User: The target is an antitoxin Xre/MbcA/ParS-like toxin-binding domain-containing protein from an unclassified Marinobacter, and the binder is a 69-residue minibinder.
Target sequence: MTTATQKNNEIDDRQVLGKAFCNAAETLGISRADAAGIIGRERTGVARDGIDPKSKAGELALMLIRVYRGLYAVVGGDQENMRHWVATDNQYFGQSPRQMIESCQGLVRVLMYLDAIRGKV
Starting binder sequence: PTEQERVVAEVAADNHRAGLLDRVGTAELDAITERAILRRMPGVSPDDLEEMKRAVMRALLLVVANEPQ

A model of the two together, with the target as the first chain:
Amino acid sequence: MTTATQKNNEIDDRQVLGKAFCNAAETLGISRADAAGIIGRERTGVARDGIDPKSKAGELALMLIRVYRGLYAVVGGDQENMRHWVATDNQYFGQSPRQMIESCQGLVRVLMYLDAIRGKV
Amino acid sequence: PTEQERVVAEVAADNHRAGLLDRVGTAELDAITERAILRRMPGVSPDDLEEMKRAVMRALLLVVANEPQ
């Protein structure tokens, strides 16, 4: 690894995480502005600078990406089914997953729920 | 491709096939990735190991970044 290669990899890490996060959020029917707010960032900053994987925003972004991947695994990548699930009141939560993910605790609960229904042990 | 790049690609493919990005927590994924790299390159320097783990995570996230809308 050269110094120039290390710098490019660090820039790539931020940009790839940012792109993955935005793609996941959009697929789930979450606006870019709302998605940025969930991770404590501003929309334009996420688009321009990506997301530092070692930041708190990066931790939250990865959690949302994992929610997306877990849901994708359950419904087979059908965007309409994923968006419907996210927007619909869920009896287990007493509210929609969309409302749940507005807080870190709610985001963790949604992730754990998806892990459970996949039979994860 | 370099040996490091080949190992990154192999480990990333294995992790993706196993669904590890979404099946395990970040700390566990980091540990699994590290073990897989060290199995293939036991003499790798600590700095290179950390960069290779980052490259594996980047590869896993790139799949998500490029999925169709």
Every structure and every effect on binding discussed here was computed with a structure prediction model, not measured. "The template" means the best design so far, and each step mutates it. The first step pairs D47E, in helix 3, with Q69N, at the end of the C-terminal tail. Binder Asp47 has no steady contact with the target, while Gln69 hydrogen-bonds to the target's Asn23 and Thr27. How does the pair look for binding?

Expert: Promising: binding is predicted to improve, so both mutations enter the template. Glu47 still touches nothing steadily. Asn69 keeps the hydrogen bond to the target's Asn23, swaps the one to Thr27 for one to Glu26, and rests against both Glu26 and Thr27. The shorter amide probably suits this polar patch, but the two mutations were not separated.

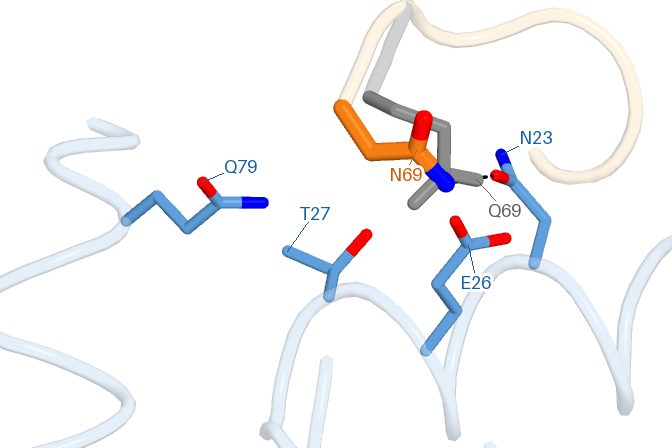
Q69N in close-up, with the old side chain gray, the new one orange and the target's Asn23, Glu26, Thr27 and Gln79 blue. In every panel, a dashed line is a polar contact in that particular model; the discussion ignores those that don't recur across predictions.

User: Next come L61Y and A65E, both in helix 3. Binder Leu61 sits against the target's Leu17, Ala20 and Ile65, and binder Ala65 against Lys19 and Ala20. Evaluate the effect of the pair on the affinity of the binder for the target.

Expert: Predicted affinity decreases, and by a large margin, so the template stays as it was. The model no longer settles on a reliable pose, which leaves no new contacts to read. One likely factor is size: both replacements are bulkier than the residues they displace, on a closely packed face. The step can't say which one does the harm.

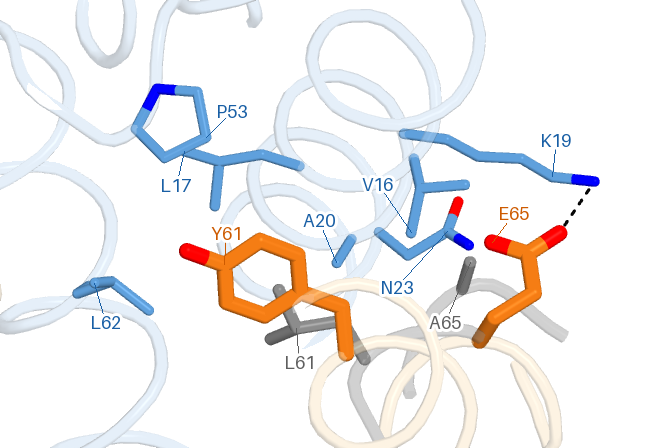
L61Y and A65E, with the target's Val16, Leu17, Lys19, Ala20, Asn23, Pro53 and Leu62.

User: Now D22W alone, in the loop after helix 1. Binder Asp22 lies against the target's Arg69 and forms salt bridges with Arg69 and Arg118. Could this mutation weaken the interaction with the target?

Expert: Unlikely; it is predicted to strengthen it, and Trp22 joins the template. The salt bridges go, but Trp22 spreads over the target's Arg66, Arg69, Gly70, Ala73 and Arg118, and its backbone hydrogen-bonds to Arg66. Binder Arg23 now also rests against Arg118. A broad aromatic surface can sit well against arginine side chains, which may be how it makes up for the lost charge pairing.

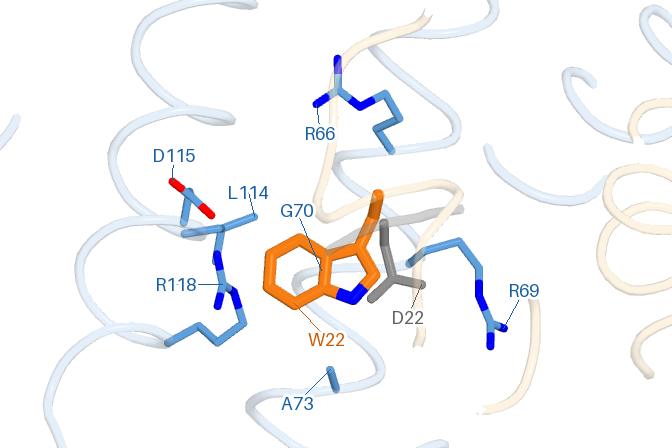
D22W, with the target's Arg66, Arg69, Gly70, Ala73, Leu114, Asp115 and Arg118.

User: The next step puts Asp back with W22D and adds L62Q and V64I in helix 3. Binder Leu62 touches the target's Val16. Binder Val64 lies against Ala20, Ile65, Tyr68 and Arg69, and its backbone hydrogen-bonds to Asn23. In terms of binding, is this triple variant an improvement or a regression over the template?

Expert: A regression, and a large one by prediction; Trp22, Leu62 and Val64 stay. Asp22 regains its salt bridge with the target's Arg118 but gives up the wide contact Trp22 had. Gln62 still reaches Val16. Ile64 keeps Ala20, Arg69 and the backbone hydrogen bond, but loses Ile65 and Tyr68. Less contact overall may be part of the cause, though the size of the drop isn't obvious from these changes, and no single mutation can be blamed.

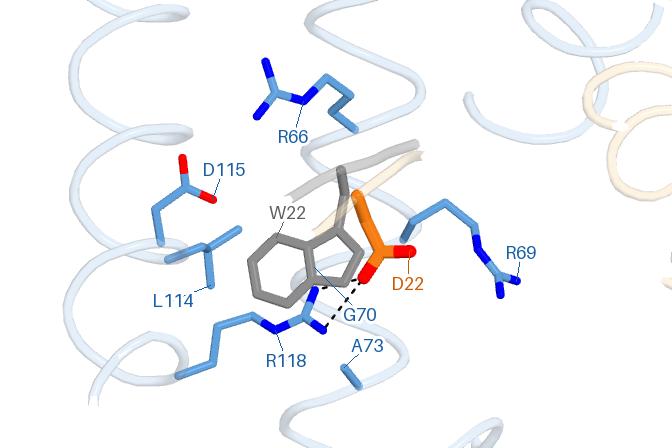
W22D, with the target's Arg66, Arg69, Gly70, Ala73, Leu114, Asp115 and Arg118.

User: What about R23W, L61K and V64E together? Binder Arg23, in the loop, lies along the target's Arg118 despite the matching charge. Leu61 and Val64 have the largely apolar contacts already described. How does this look for binding?

Expert: Poor; binding is predicted to deteriorate severely, and the template is unchanged. No trustworthy pose emerges. The likeliest reason is that L61K and V64E both place a charge where the template has a greasy side chain against the target's Ile65 and Ala20. What R23W contributes can't be told.

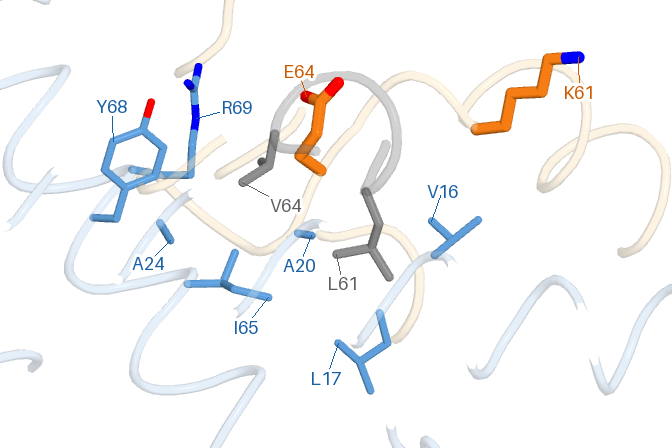
V64E and L61K laid onto the earlier design's pose, with the target's Val16, Leu17, Ala20, Ala24, Ile65, Tyr68 and Arg69.

User: Then R54M and A65I in helix 3, with N69S in the tail. Binder Arg54 forms a salt bridge with the target's Asp13, Ala65 sits on Lys19 and Ala20, and Asn69 hydrogen-bonds to Asn23 and Glu26. Evaluate the effect on the affinity of the binder for the target.

Expert: Predicted affinity decreases sharply, so none of the three is kept. Again the model gives no dependable placement. R54M removes the positive charge that pairs with the target's Asp13, a plausible part of the loss, but three mutations arrived at once and the blame can't be divided.

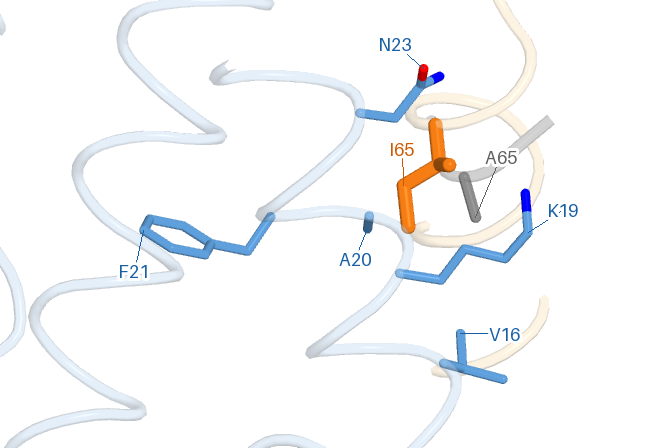
A65I laid onto the earlier design's pose, with the target's Val16, Lys19, Ala20, Phe21 and Asn23.

User: The next step is R23K with L61K. The first keeps a positive charge near the target's Arg118; the second replaces the leucine that touches Leu17, Ala20 and Ile65. Could the pair weaken the interaction with the target?

Expert: Yes, it likely weakens it, and by a lot; the template stands. This time there is a pose to read, but a different one: Lys23 rests on the target's Tyr68, and Lys61 on Ile11 and Val16. Since R23K preserves the charge, the loss of an apolar side chain at 61 is the more natural suspect, though only an inference.

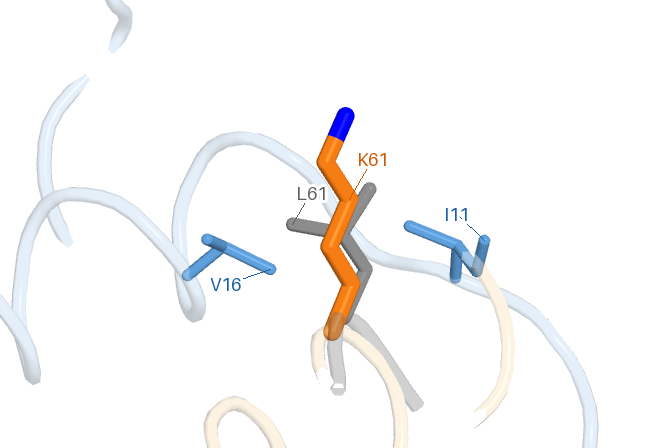
L61K, with the old binder laid onto the new pose and the target's Ile11 and Val16 drawn.

User: Now E51Y alone, in helix 3. Binder Glu51 hydrogen-bonds to the target's Asn9 and lies against it. In terms of binding, is this variant an improvement or a regression over the template?

Expert: Neither; it is predicted to perform on par, and Glu51 stays. Tyr51 leaves Asn9 and rests on the target's Met1 instead, while binder Met57 picks up a contact with Leu62. One modest contact seems to be traded for others, so position 51 looks tolerant.

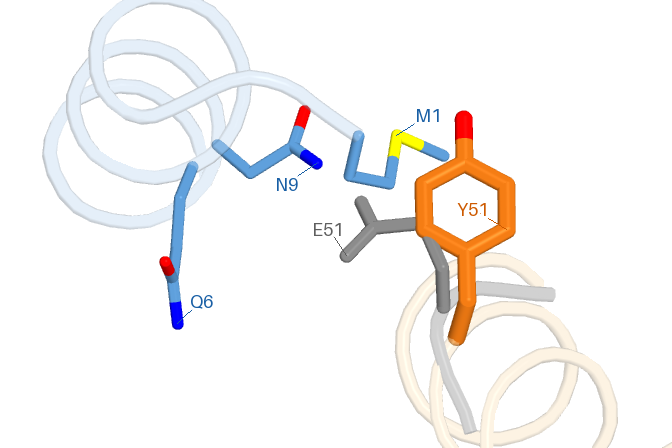
E51Y, with the target's Met1, Gln6 and Asn9.

User: L62F comes next, on its own. Binder Leu62, in helix 3, touches the target's Val16. How does it look for binding?

Expert: Poor; binding is predicted to deteriorate badly, and Leu62 is retained. Phe62 makes only marginal contact with the target's Val16, which binder Leu61 now touches instead, and binder Glu51 no longer rests against Asn9. The bulkier ring probably fits poorly here, since greasiness alone is preserved.

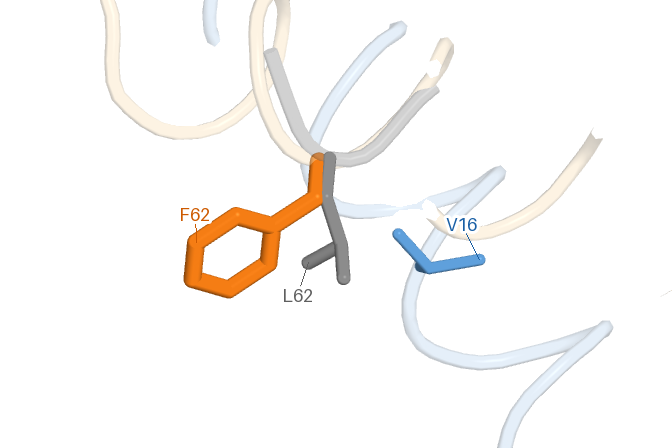
L62F, with the target's Val16.

User: And L62Q alone, at the same position? Evaluate its effect on the affinity of the binder for the target.

Expert: No discernible effect on predicted affinity, and the template keeps Leu62. Gln62 still lies against the target's Val16, and binder Leu61 reaches it too, while binder Asn69 loses its hydrogen bond to Glu26. Gln is closer to Leu in size than Phe is, which may be why a polar group is tolerated better than a ring.

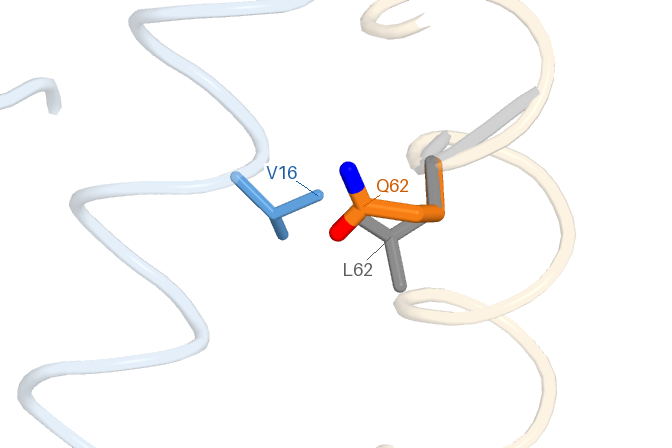
L62Q, with the target's Val16.

User: Next are L21A and W22L in the loop, plus N69Y in the tail. The backbones of binder Leu21 and Trp22 both hydrogen-bond to the target's Arg66, Trp22 also covers the arginine-rich patch, and Asn69 bonds to Asn23 and Glu26. Could this combination weaken the interaction with the target?

Expert: Yes, it likely weakens it, with a large predicted loss; all three are dropped. No reliable pose remains to inspect. L21A and W22L both shrink side chains in the loop, so lost contact area is a reasonable guess, but N69Y changes the tail at the same time and the effects can't be separated.

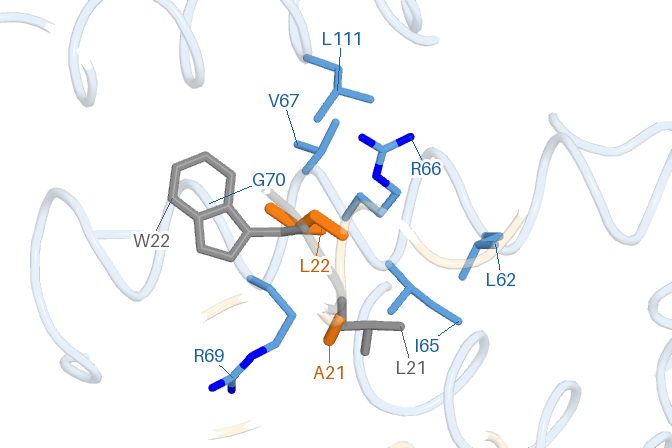
W22L and L21A laid onto the earlier design's pose, with the target's Leu62, Ile65, Arg66, Val67, Arg69, Gly70 and Leu111.

User: Now A65W by itself. Binder Ala65 is the small helix 3 residue against the target's Lys19 and Ala20. In terms of binding, is it an improvement or a regression over the template?

Expert: A regression, predicted to be large, so Ala65 remains. The model finds no convincing pose. With only one mutation, the result can be pinned on it: a side chain as big as tryptophan probably cannot fit where alanine sits so close to the target.

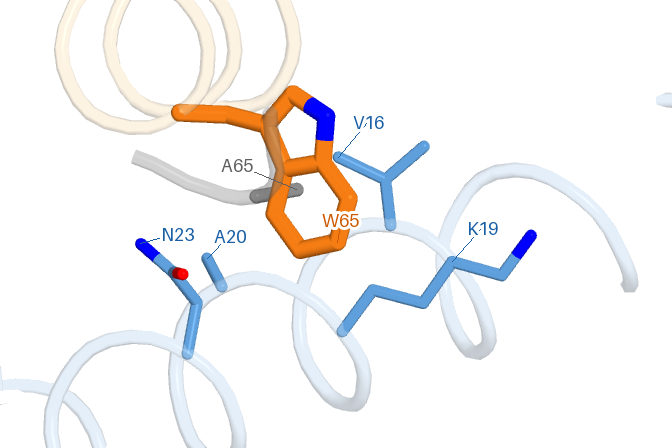
A65W, with the target's Val16, Lys19, Ala20 and Asn23.

User: The next step joins E51T and V64F, both in helix 3. Binder Glu51 contacts the target's Asn9; Val64 contacts Ala20, Ile65, Tyr68 and Arg69. How does the pair look for binding?

Expert: Poor; binding is predicted to deteriorate greatly, and neither is kept. Once more the pose is unreliable. Losing Glu51 was harmless in E51Y, so suspicion leans toward the bulky ring at 64, but threonine at 51 was never tried alone.

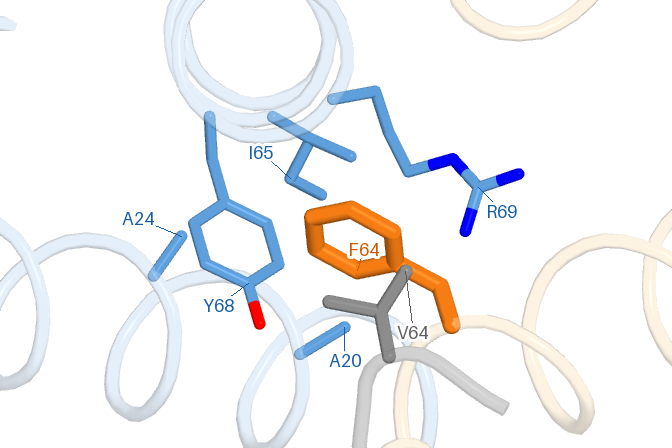
V64F, with the target's Ala20, Ala24, Ile65, Tyr68 and Arg69.

User: Then E51Y returns, now with A65Y. The template still has Glu51 on the target's Asn9 and Ala65 on Lys19 and Ala20. Evaluate the effect on the affinity of the binder for the target.

Expert: Predicted affinity decreases, again by a large margin, and the template is unchanged. No firm pose results. Because E51Y alone was neutral, A65Y is the probable culprit, and its bulk the probable reason, as with tryptophan.

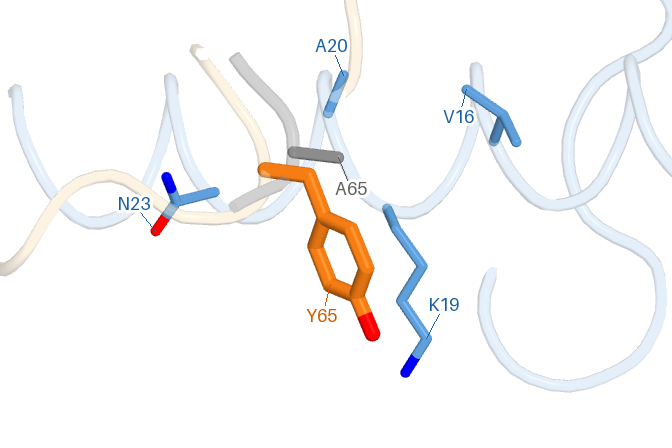
A65Y, with the target's Val16, Lys19, Ala20 and Asn23.

User: What of H16E in helix 1 with E67D in the tail? Binder His16 has only a marginal contact with the target's Arg69. Glu67 forms a salt bridge with Arg69, rests on Tyr68 and hydrogen-bonds to it, and its backbone hydrogen-bonds to Asn23. Could the pair weaken the interaction with the target?

Expert: Unlikely; it should stay similar by prediction, and the template keeps His16 and Glu67. Glu16 gains a salt bridge with the target's Arg69 just as Asp67 loses one. Asp67 keeps both hydrogen bonds, while binder Asn69 lets go of Glu26. The exchange of one acidic partner for another may explain the even result.

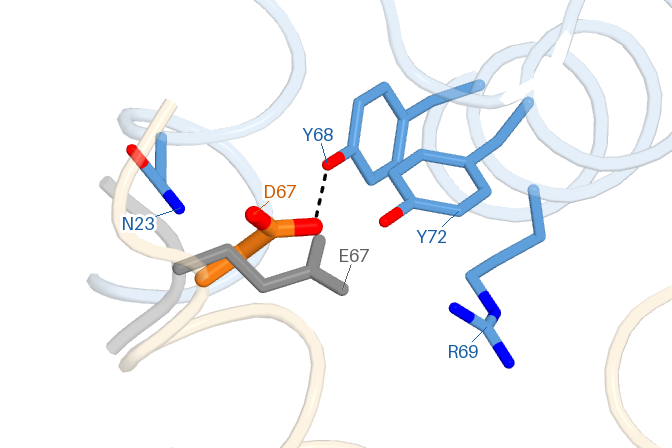
E67D, with the target's Asn23, Tyr68, Arg69 and Tyr72.

User: Now N15L in helix 1, with W22D and V64I once more. Binder Asn15 has no steady contact; Trp22 covers the target's arginine patch, and Val64 has its usual neighbors. In terms of binding, is this an improvement or a regression over the template?

Expert: An improvement by prediction, and all three enter the template. Leu15 still makes no steady contact. Asp22 pairs with the target's Arg118 and lies against Arg69 and Arg118. Ile64 keeps Ala20, Tyr68, Arg69 and the backbone hydrogen bond to Asn23. Binder Leu21 now rests on Arg69 and Thr26 on Arg66. The earlier losing triple shared W22D and V64I but had L62Q in place of N15L. The contacts don't explain so wide a gap, and the credit can't be divided.

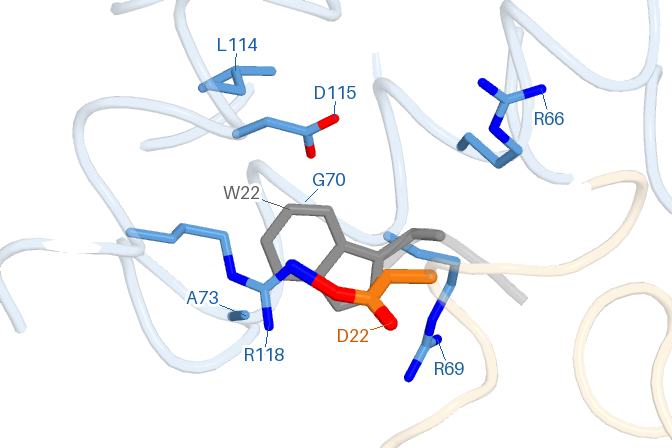
W22D, with the target's Arg66, Arg69, Gly70, Ala73, Leu114, Asp115 and Arg118.

User: Which design is best overall, and how does it differ from the start?

Expert: It is the template after that step, predicted to bind far better than the starting design. It carries N15L, D47E, V64I and Q69N; position 22 is back to the original Asp.
Final binder sequence: PTEQERVVAEVAADLHRAGLLDRVGTAELDAITERAILRRMPGVSPEDLEEMKRAVMRALLLVIANEPN

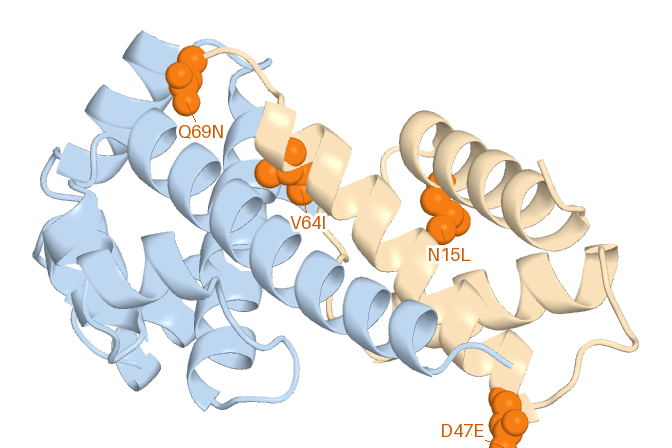
The whole final complex, target pale blue and binder pale orange, with the side chains that differ from the start as orange spheres.

User: So what does this target want from a binder?

Expert: The predictions favor a helix 3 that is apolar and closely fitted, flanked by polar and charged contacts. Position 65 should stay small: Ala65 sits on the target's Lys19 and Ala20, Trp alone is heavily penalized, and Tyr, Glu and Ile appear only in losing combinations. Position 61 favors Leu against Leu17 and Ala20; Lys and Tyr both fared badly, though never alone. Position 64 suits Val or Ile, while Glu and Phe occur only in losing combinations. At 62, near Val16, Leu or Gln is acceptable but Phe is not.

Around that core, charge matters. Binder Arg58 pairs with the target's Asp13 and hydrogen-bonds to the backbone of Asn9; it was never mutated, so keeping it is the cautious choice. Position 22 faces Arg69 and Arg118, where either an acidic Asp or a broad Trp can work, depending on the rest of the design. Glu67 offers Arg69 a negative charge, and Asn69 provides hydrogen bonds to Asn23 and Glu26. Position 51 tolerates change, at least to Tyr. Above all, the predictions advise against adding bulk at 65 or 62, and, with less certainty, against putting charge at 61 or 64.